The binder covers a patch of helicase IV from Campylobacterales made of an exposed strand edge, the end of a neighbouring helix and several loops, where aromatic side chains lie among charged ones. The binder is a 64-residue miniprotein that lays one of its strands along that edge and rests a helix beside it. Nothing here is measured in a laboratory: every structure and every effect is a computed prediction.

The target sequence is MGRELLCNENFINEIVKASEKSSKKEQKEDFREKFKAEYRTNDGHYVRSRAELVIANWLFTEGIAYAYEKKVPIKEDVYCDFYIPKGKIYIEFWGYVDDEAYIKRKEQKIELYKKYGLNLIEIDNDKIGNLDDYLPKELLKFGVSLNL

The starting binder is QVPHITIKLEGREFIFARGDDRESLEDALELLSEYEEENPDADEETRENVEESKERLEELMEEI

Predicted structure:
Amino acid sequence: MGRELLCNENFINEIVKASEKSSKKEQKEDFREKFKAEYRTNDGHYVRSRAELVIANWLFTEGIAYAYEKKVPIKEDVYCDFYIPKGKIYIEFWGYVDDEAYIKRKEQKIELYKKYGLNLIEIDNDKIGNLDDYLPKELLKFGVSLNL
Amino acid sequence: QVPHITIKLEGREFIFARGDDRESLEDALELLSEYEEENPDADEETRENVEESKERLEELMEEI
């Protein structure tokens, strides 16, 4: 099922060509991201982990438009994992890591979302295997209804 | 087999929508409008690509 969603290469190539005109600077940065972002999504881009792959493919299957690694429009220089304009919702995936620096960055990001009153959905390893149950309920909290 | 749309913008932002879903295309247009508001100093090449992407999305919406 998911593999067949990856296979419309002619349509994908046409759309990608239309968007590539804006990205001359980013082609140099894309070289670095290509070595770091190894997981190809059903909508034809690359993400940095299997968890992000699961999230991106869930959003695509549900027909939810999103931005990947979007700069959060606040004073601080931070990026979200995903952003959904429907509901103005930010999504962050938190892996399990016993790294003190990682935990501090996570806590700092959560505080920033609270400080600016931004809508945040947090996904961790406990939720990633059950997005069909978890995400619709979280989206509804911010006024986003699915399948209606 | 599901058609989709990918738009790459200056920075690290990629916008993704289903090309067969009007609501998804409308949300992609909103992402581009938000990008313009958040990046008033974007260079001319970027602004032109955003405009072209919006025009392409509107064309696809007419086909659905």

At the outset, binder Phe14 and Phe16 pair through their backbones with target Tyr68 and Tyr66. Binder Val2, His4 and Arg18 gather around target Phe60, while acidic residues on the binder's first helix meet target Lys70, Lys86 and Lys88. All mutations are in the binder, and each variant is built on and compared with the template, the leading design at that point.

Adding P3A, I7V and S24D to the binder should make binding much weaker. Binder Pro3 only grazes target Phe60, Ser24 grazes target Gly63 and Ala65, and Ile7 has no steady partner. The variant cannot be placed on the target with confidence, and such faint starting contacts do not explain why.

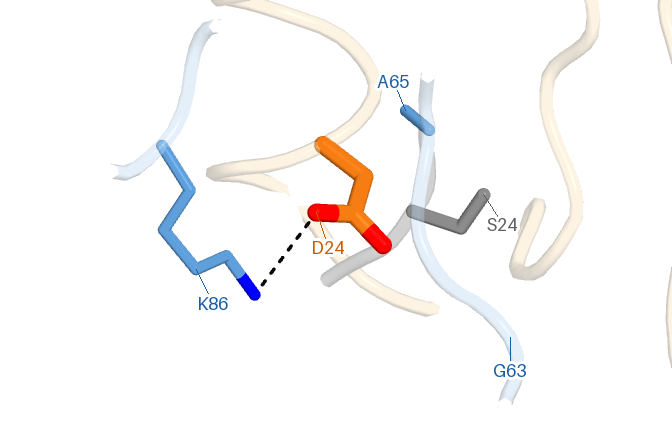
S24D near target Gly63, Ala65 and Lys86, with the old side chain gray, the new one orange and target residues blue. Dashes in these pictures mark polar contacts in a single prediction; the discussion ignores those that don't recur across predictions.

Owing to R18K and E30Q, the modelled complex weakens sharply. Binder Arg18 lies against target Phe60 and Gly63 and hydrogen-bonds to the Thr61 backbone, whereas lysine merely brushes Gly63. Binder Gln30 trades a salt bridge with target Lys88 for a hydrogen bond to the Pro85 backbone. Lysine keeps the charge, so arginine's flat, hydrogen-bonding tip may be what counts.

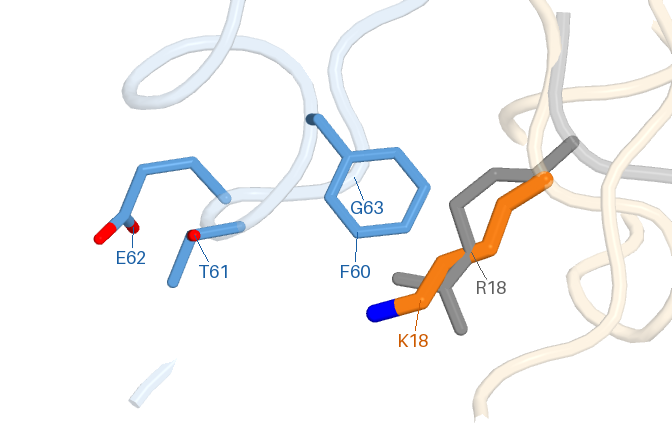
R18K beside target Phe60, Thr61 and Gly63.

Under the Q1S, F16W and E34L variant, interaction with the target is predicted to be disfavoured. Binder position 1 stays out of contact. The bulkier Trp16 spreads onto target Phe60 and Gly63, and binder Arg18 loses its hold on Phe60 and Thr61, which suggests crowding. Binder Leu34 touches target Lys70 but cannot reproduce glutamate's bonds to Tyr83 and Lys88.

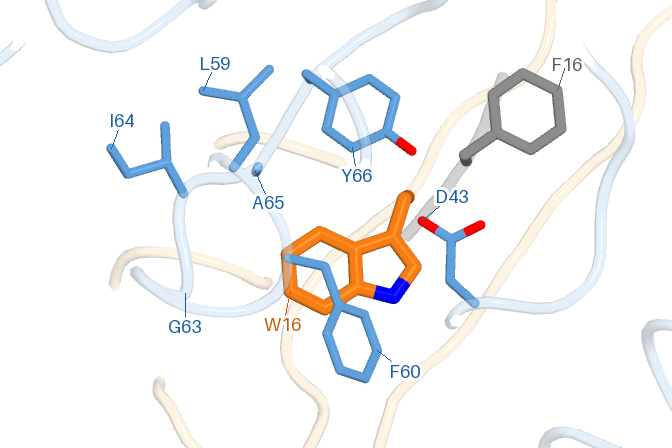
F16W among target Asp43, Phe60, Gly63 and Tyr66.

Adding E38T and L60E should loosen binding considerably. Binder Glu38 forms a salt bridge with target Lys70 and leans on Pro73, while the short, neutral threonine hardly reaches the surface. Binder position 60 has no steady target contact in either form, though a charge replacing leucine could unsettle the binder's own fold.

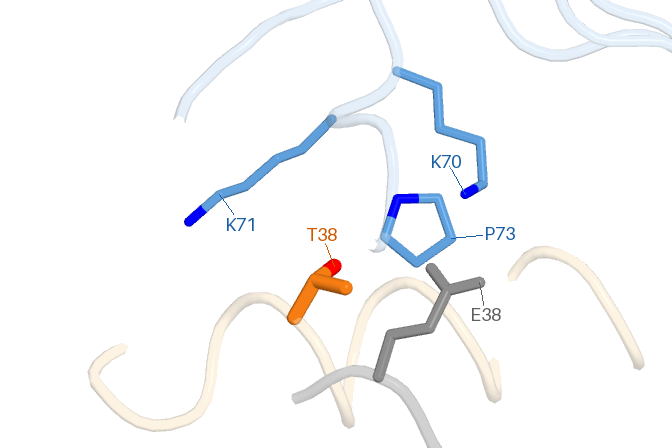
E38T near target Lys70, Lys71 and Pro73.

With V2W and R18E, the predicted complex weakens greatly. Binder Val2 and Arg18 both rest on target Phe60 in the template, and the variant has no reliable placement. Glutamate cannot donate arginine's hydrogen bond to the target backbone, although the large tryptophan may share the blame.

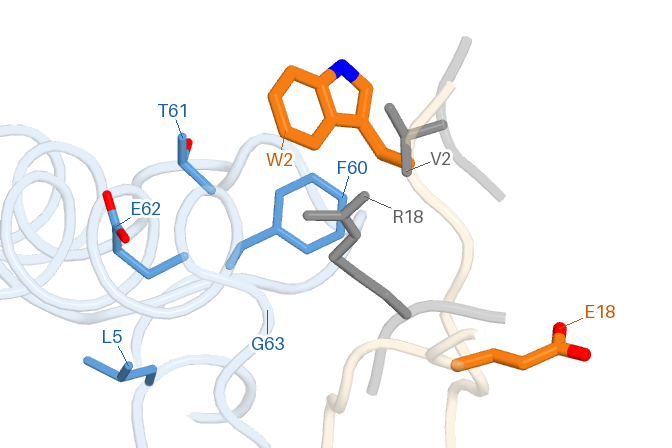
R18E and V2W around target Phe60, Thr61 and Gly63.

Under F16Q and R18Q, the modelled interaction is strongly disfavoured. Binder Gln16 keeps the backbone pairing with target Tyr66 but leaves His45, and Gln18 bonds to the backbone of target Phe60 instead of Thr61. The binder slides, and its Arg12 loses a salt bridge with target Glu69. Glutamine seems an imperfect stand-in at one or both sites.

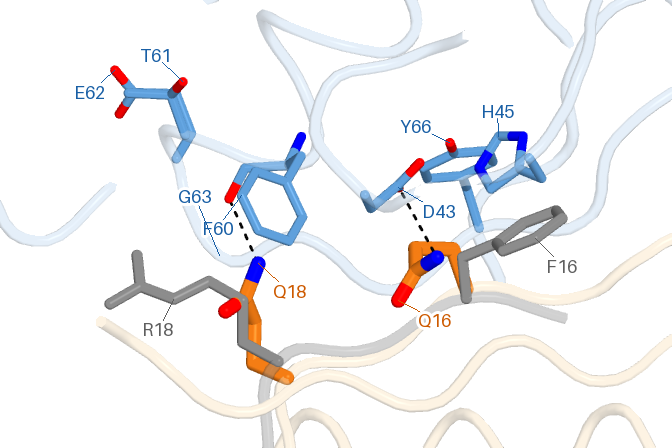
F16Q and R18Q with target Asp43, Phe60, Thr61 and Tyr66.

Adding F14I and I15V should make binding tighter. Binder Ile14 preserves the backbone hydrogen bond to target Tyr68, and Val15 lightly touches Tyr66 and Ala67. Binder Thr6 even loses its bond to the target Asp43 backbone, so the contacts offer little explanation. Both new residues are beta-branched and may suit the paired strand. This variant becomes the template.

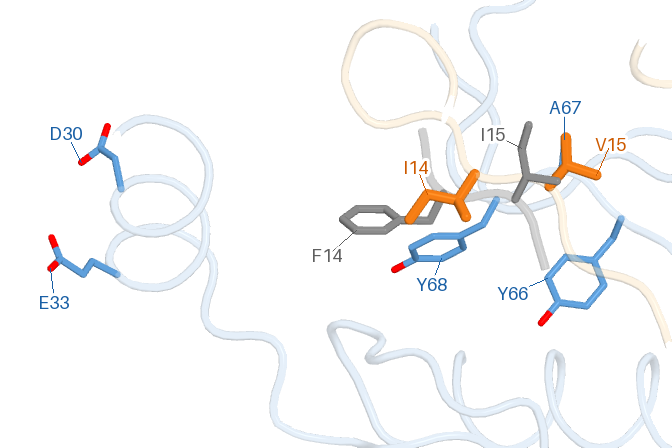
F14I and I15V along target Tyr66, Ala67 and Tyr68.

Owing to R12E and S24I, the complex is expected to weaken markedly. Binder Arg12 pairs with target Glu69, whereas Glu12 puts a negative charge near both Glu69 and Glu33, where repulsion is likely. Binder Ile24 presses against target Gly63, and the nearby binder Asp27 loses its salt bridge with target Lys86.

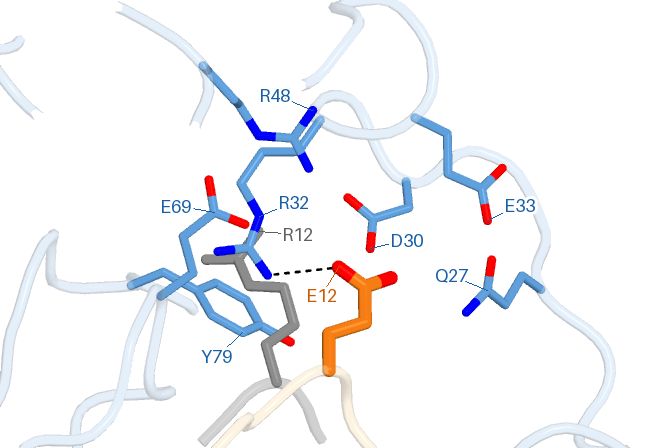
R12E near target Glu33, Arg48 and Glu69.

Under the H4A and F16S variant, interaction with the target is predicted to be favoured. Binder Ala4 gives up a hydrogen bond to the target Asp43 backbone but still touches Asp43 and Phe60. Binder Ser16 keeps the pairing with target Tyr66 and adds a hydrogen bond to Asp43. Binder Ile14 now settles against target His45 and Tyr68, which the phenylalanine used to touch, so smaller side chains may let the strand seat better. Both mutations join the template.

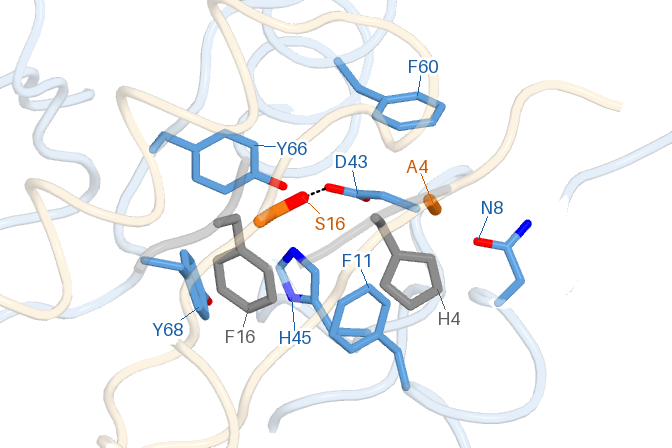
F16S and H4A with target Asp43, His45, Phe60 and Tyr66.

Adding L9R and E10A should make binding far weaker. Binder Leu9 only skims target Glu26, and neither Glu10 nor the new residues make steady contact. As the binder repositions, its Glu34 parts from target Tyr83. The cause is unclear and may lie in the binder's own structure.

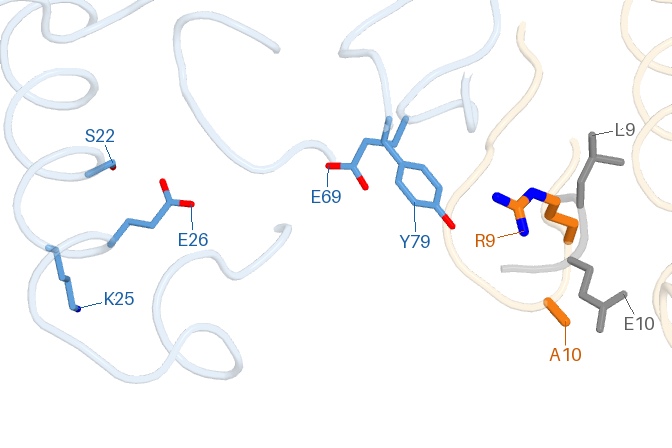
L9R and E10A near target Lys25, Glu26 and Glu69.

Owing to S16F and D27R, the computed complex weakens. Restoring binder Phe16 removes the hydrogen bond to target Asp43, and binder Ile14 withdraws from target His45 and Tyr68, consistent with the two side chains competing for space. Binder Arg27 also replaces a salt bridge to target Lys86 with a like charge, so the reversion is not tested alone.

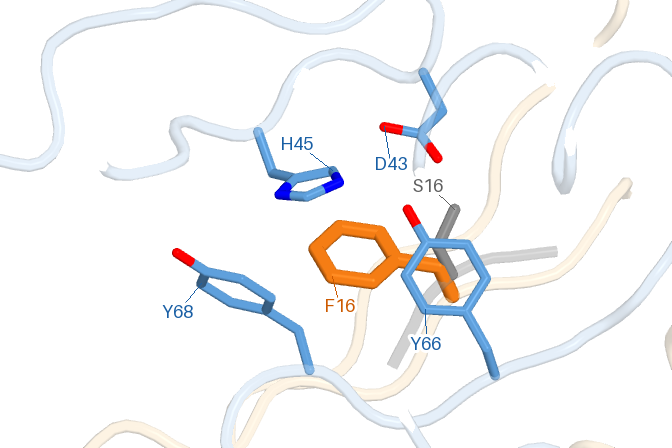
S16F against target Asp43, His45, Tyr66 and Tyr68.

With P3N and V15F, the interaction is expected to be disfavoured. Binder position 3 exchanges a faint contact with target Phe60 for one with Asn13. Binder Phe15 sits more fully on target Ala67 than valine does, but binder Glu13 loses Ala67 and Leu31 loses target Ala65. The ring may be displacing its neighbours.

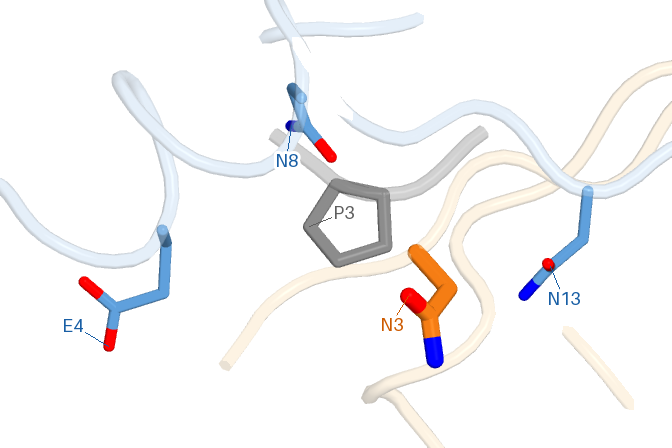
P3N near target Glu4, Asn8 and Asn13.

Adding V2Y, L31A and D43S should tighten binding. Binder Tyr2 keeps the contact with target Phe60 and extends to Thr61. Binder Ala31 retains only target Pro85, where leucine also met Ala65, Tyr66 and Tyr83, and binder Ser43 drops a salt bridge with target Lys25. The wider aromatic contact is a plausible benefit, but no mutation can be credited separately. All three enter the template.

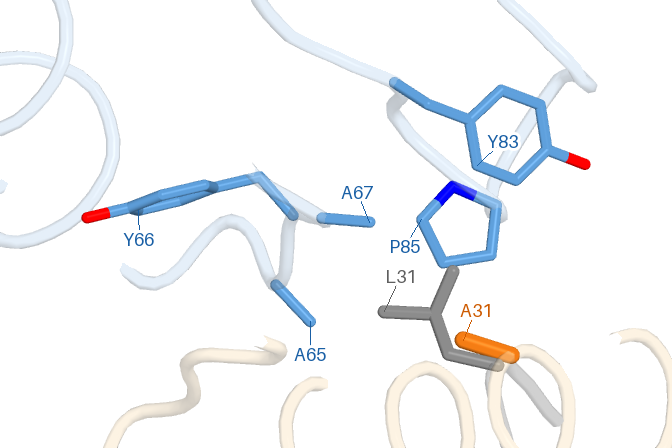
L31A facing target Ala65, Tyr66, Tyr83 and Pro85.

Owing to E30D and A31K, the modelled complex weakens substantially. The shorter binder Asp30 no longer reaches target Lys88. Binder Lys31 touches target Ala67, Tyr83 and Pro85, yet it brings a positive charge close to Lys70. Repulsion probably outweighs the added contact.

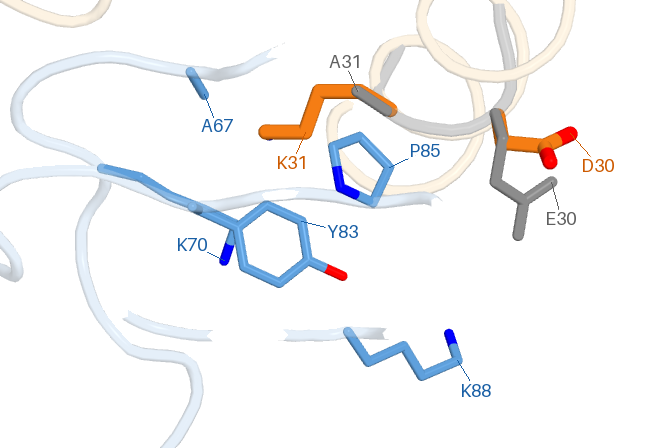
A31K and E30D near target Lys70, Tyr83, Pro85 and Lys88.

Under Y2F and E30I, the predicted interaction is essentially unaffected, and the template stays. Binder Phe2 covers target Phe60 and Thr61 as tyrosine does, so the hydroxyl looks dispensable. Binder Ile30 exchanges the salt bridge with target Lys88 for nonpolar contact with Pro85, suggesting that this bridge can be replaced.

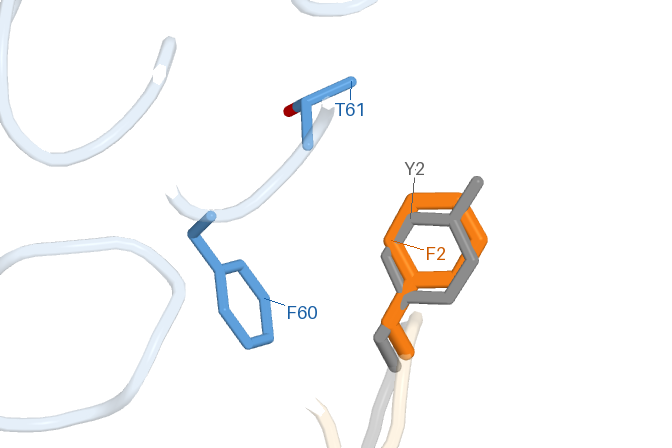
Y2F against target Phe60 and Thr61.

Adding A17F, R18Y and E38L should make binding much weaker. No trustworthy arrangement of the complex emerges. The variant removes binder Arg18 from target Phe60 and Thr61, removes binder Glu38 from target Lys70, and puts a ring where binder Ala17 skims target Phe60 and Ala65. Any of these could be responsible.

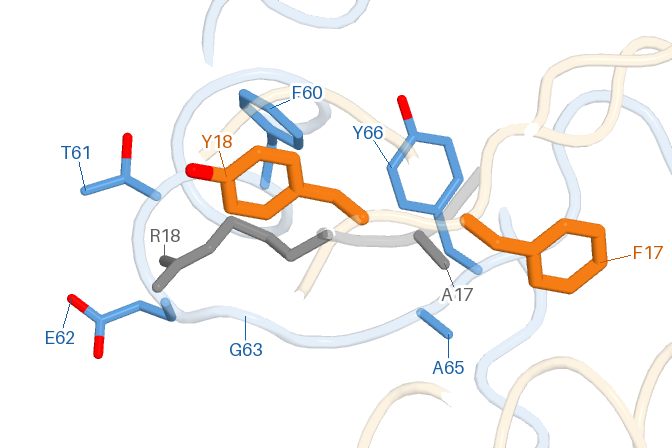
R18Y and A17F, with the variant laid onto the template's pose, near target Phe60, Thr61 and Ala65.

With R12S and A31G, the complex is expected to hold about as before, and the template is unchanged. Binder Ser12 gives up salt bridges with target Glu38 and Glu69, but it hydrogen-bonds to Glu69 and no longer holds a like charge near Arg48. These effects may cancel. Binder Gly31 keeps just a trace of contact with target Pro85.

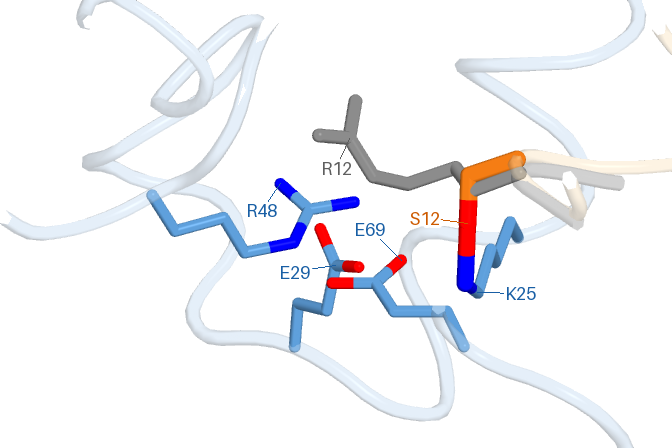
R12S, with the old binder laid onto the new pose, near target Arg48 and Glu69.

Under E13V and D27L, the modelled interaction is heavily disfavoured. Binder Glu13 lies along target Glu69 and Lys70, but Val13 takes over the His45 contact and Tyr68 backbone bond that belonged to binder Ile14. This suggests that the strand has slipped out of register. Binder Leu27 fits more closely against target Ala65, Pro85 and Lys86, evidently without compensating.

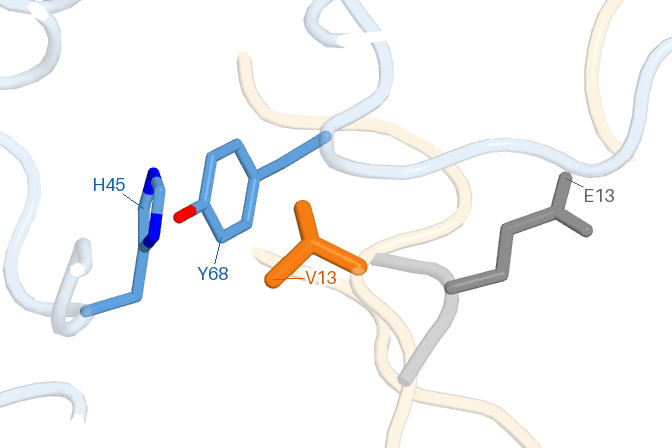
E13V, with the old binder laid onto the new pose, beside target His45 and Tyr68.

Adding V15F and A17L should weaken binding. Binder Phe15 spreads across target Ala65, Tyr66, Ala67 and Pro85, and Leu17 meets Ala65. Meanwhile, binder Glu30 loses target Lys88 and Glu34 loses its close fit with Tyr83. Bulk on this face of the strand may push the binder's helix out of position.

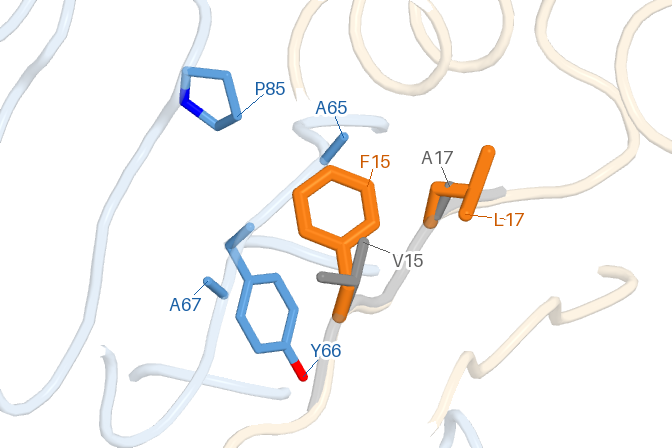
V15F and A17L over target Ala65, Tyr66, Ala67 and Pro85.

The best design overall carries V2Y, H4A, F14I, I15V, F16S, L31A and D43S. Its interface is confidently modelled, and it is predicted to bind far better than the starting binder.

Its sequence is QYPAITIKLEGREIVSARGDDRESLEDALEALSEYEEENPDASEETRENVEESKERLEELMEEI

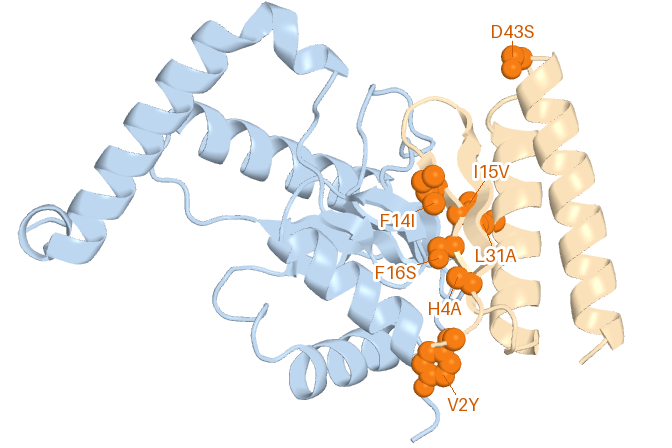
The whole final complex, with the target pale blue, the binder pale orange and the side chains that differ from the start as orange spheres.

The predictions favour a binder whose strand pairs with target Tyr66 and Tyr68 and carries modest side chains: isoleucine at 14 against target His45, valine at 15, and serine at 16 bonding to target Asp43. Around target Phe60, they favour tyrosine or phenylalanine at binder position 2, alanine at 4 and arginine at 18. Every variant replacing that arginine fares much worse, although each carries other mutations too.

On the binder's helix, the predictions favour glutamates facing the target's lysines: Glu23 toward Lys86, Glu34 toward Lys88 and Tyr83, and Glu38 toward Lys70. Binder position 30 accepts glutamate or isoleucine, position 31 can be small, and position 12 suits arginine or serine opposite target Glu69. Since mutations come in groups, these preferences remain inferences. The changes to avoid appear to be bulky rings at binder positions 15 to 17, an acid at 12, positive charges at 27 or 31, and substitutions that disturb the strand's register, even when they add contact.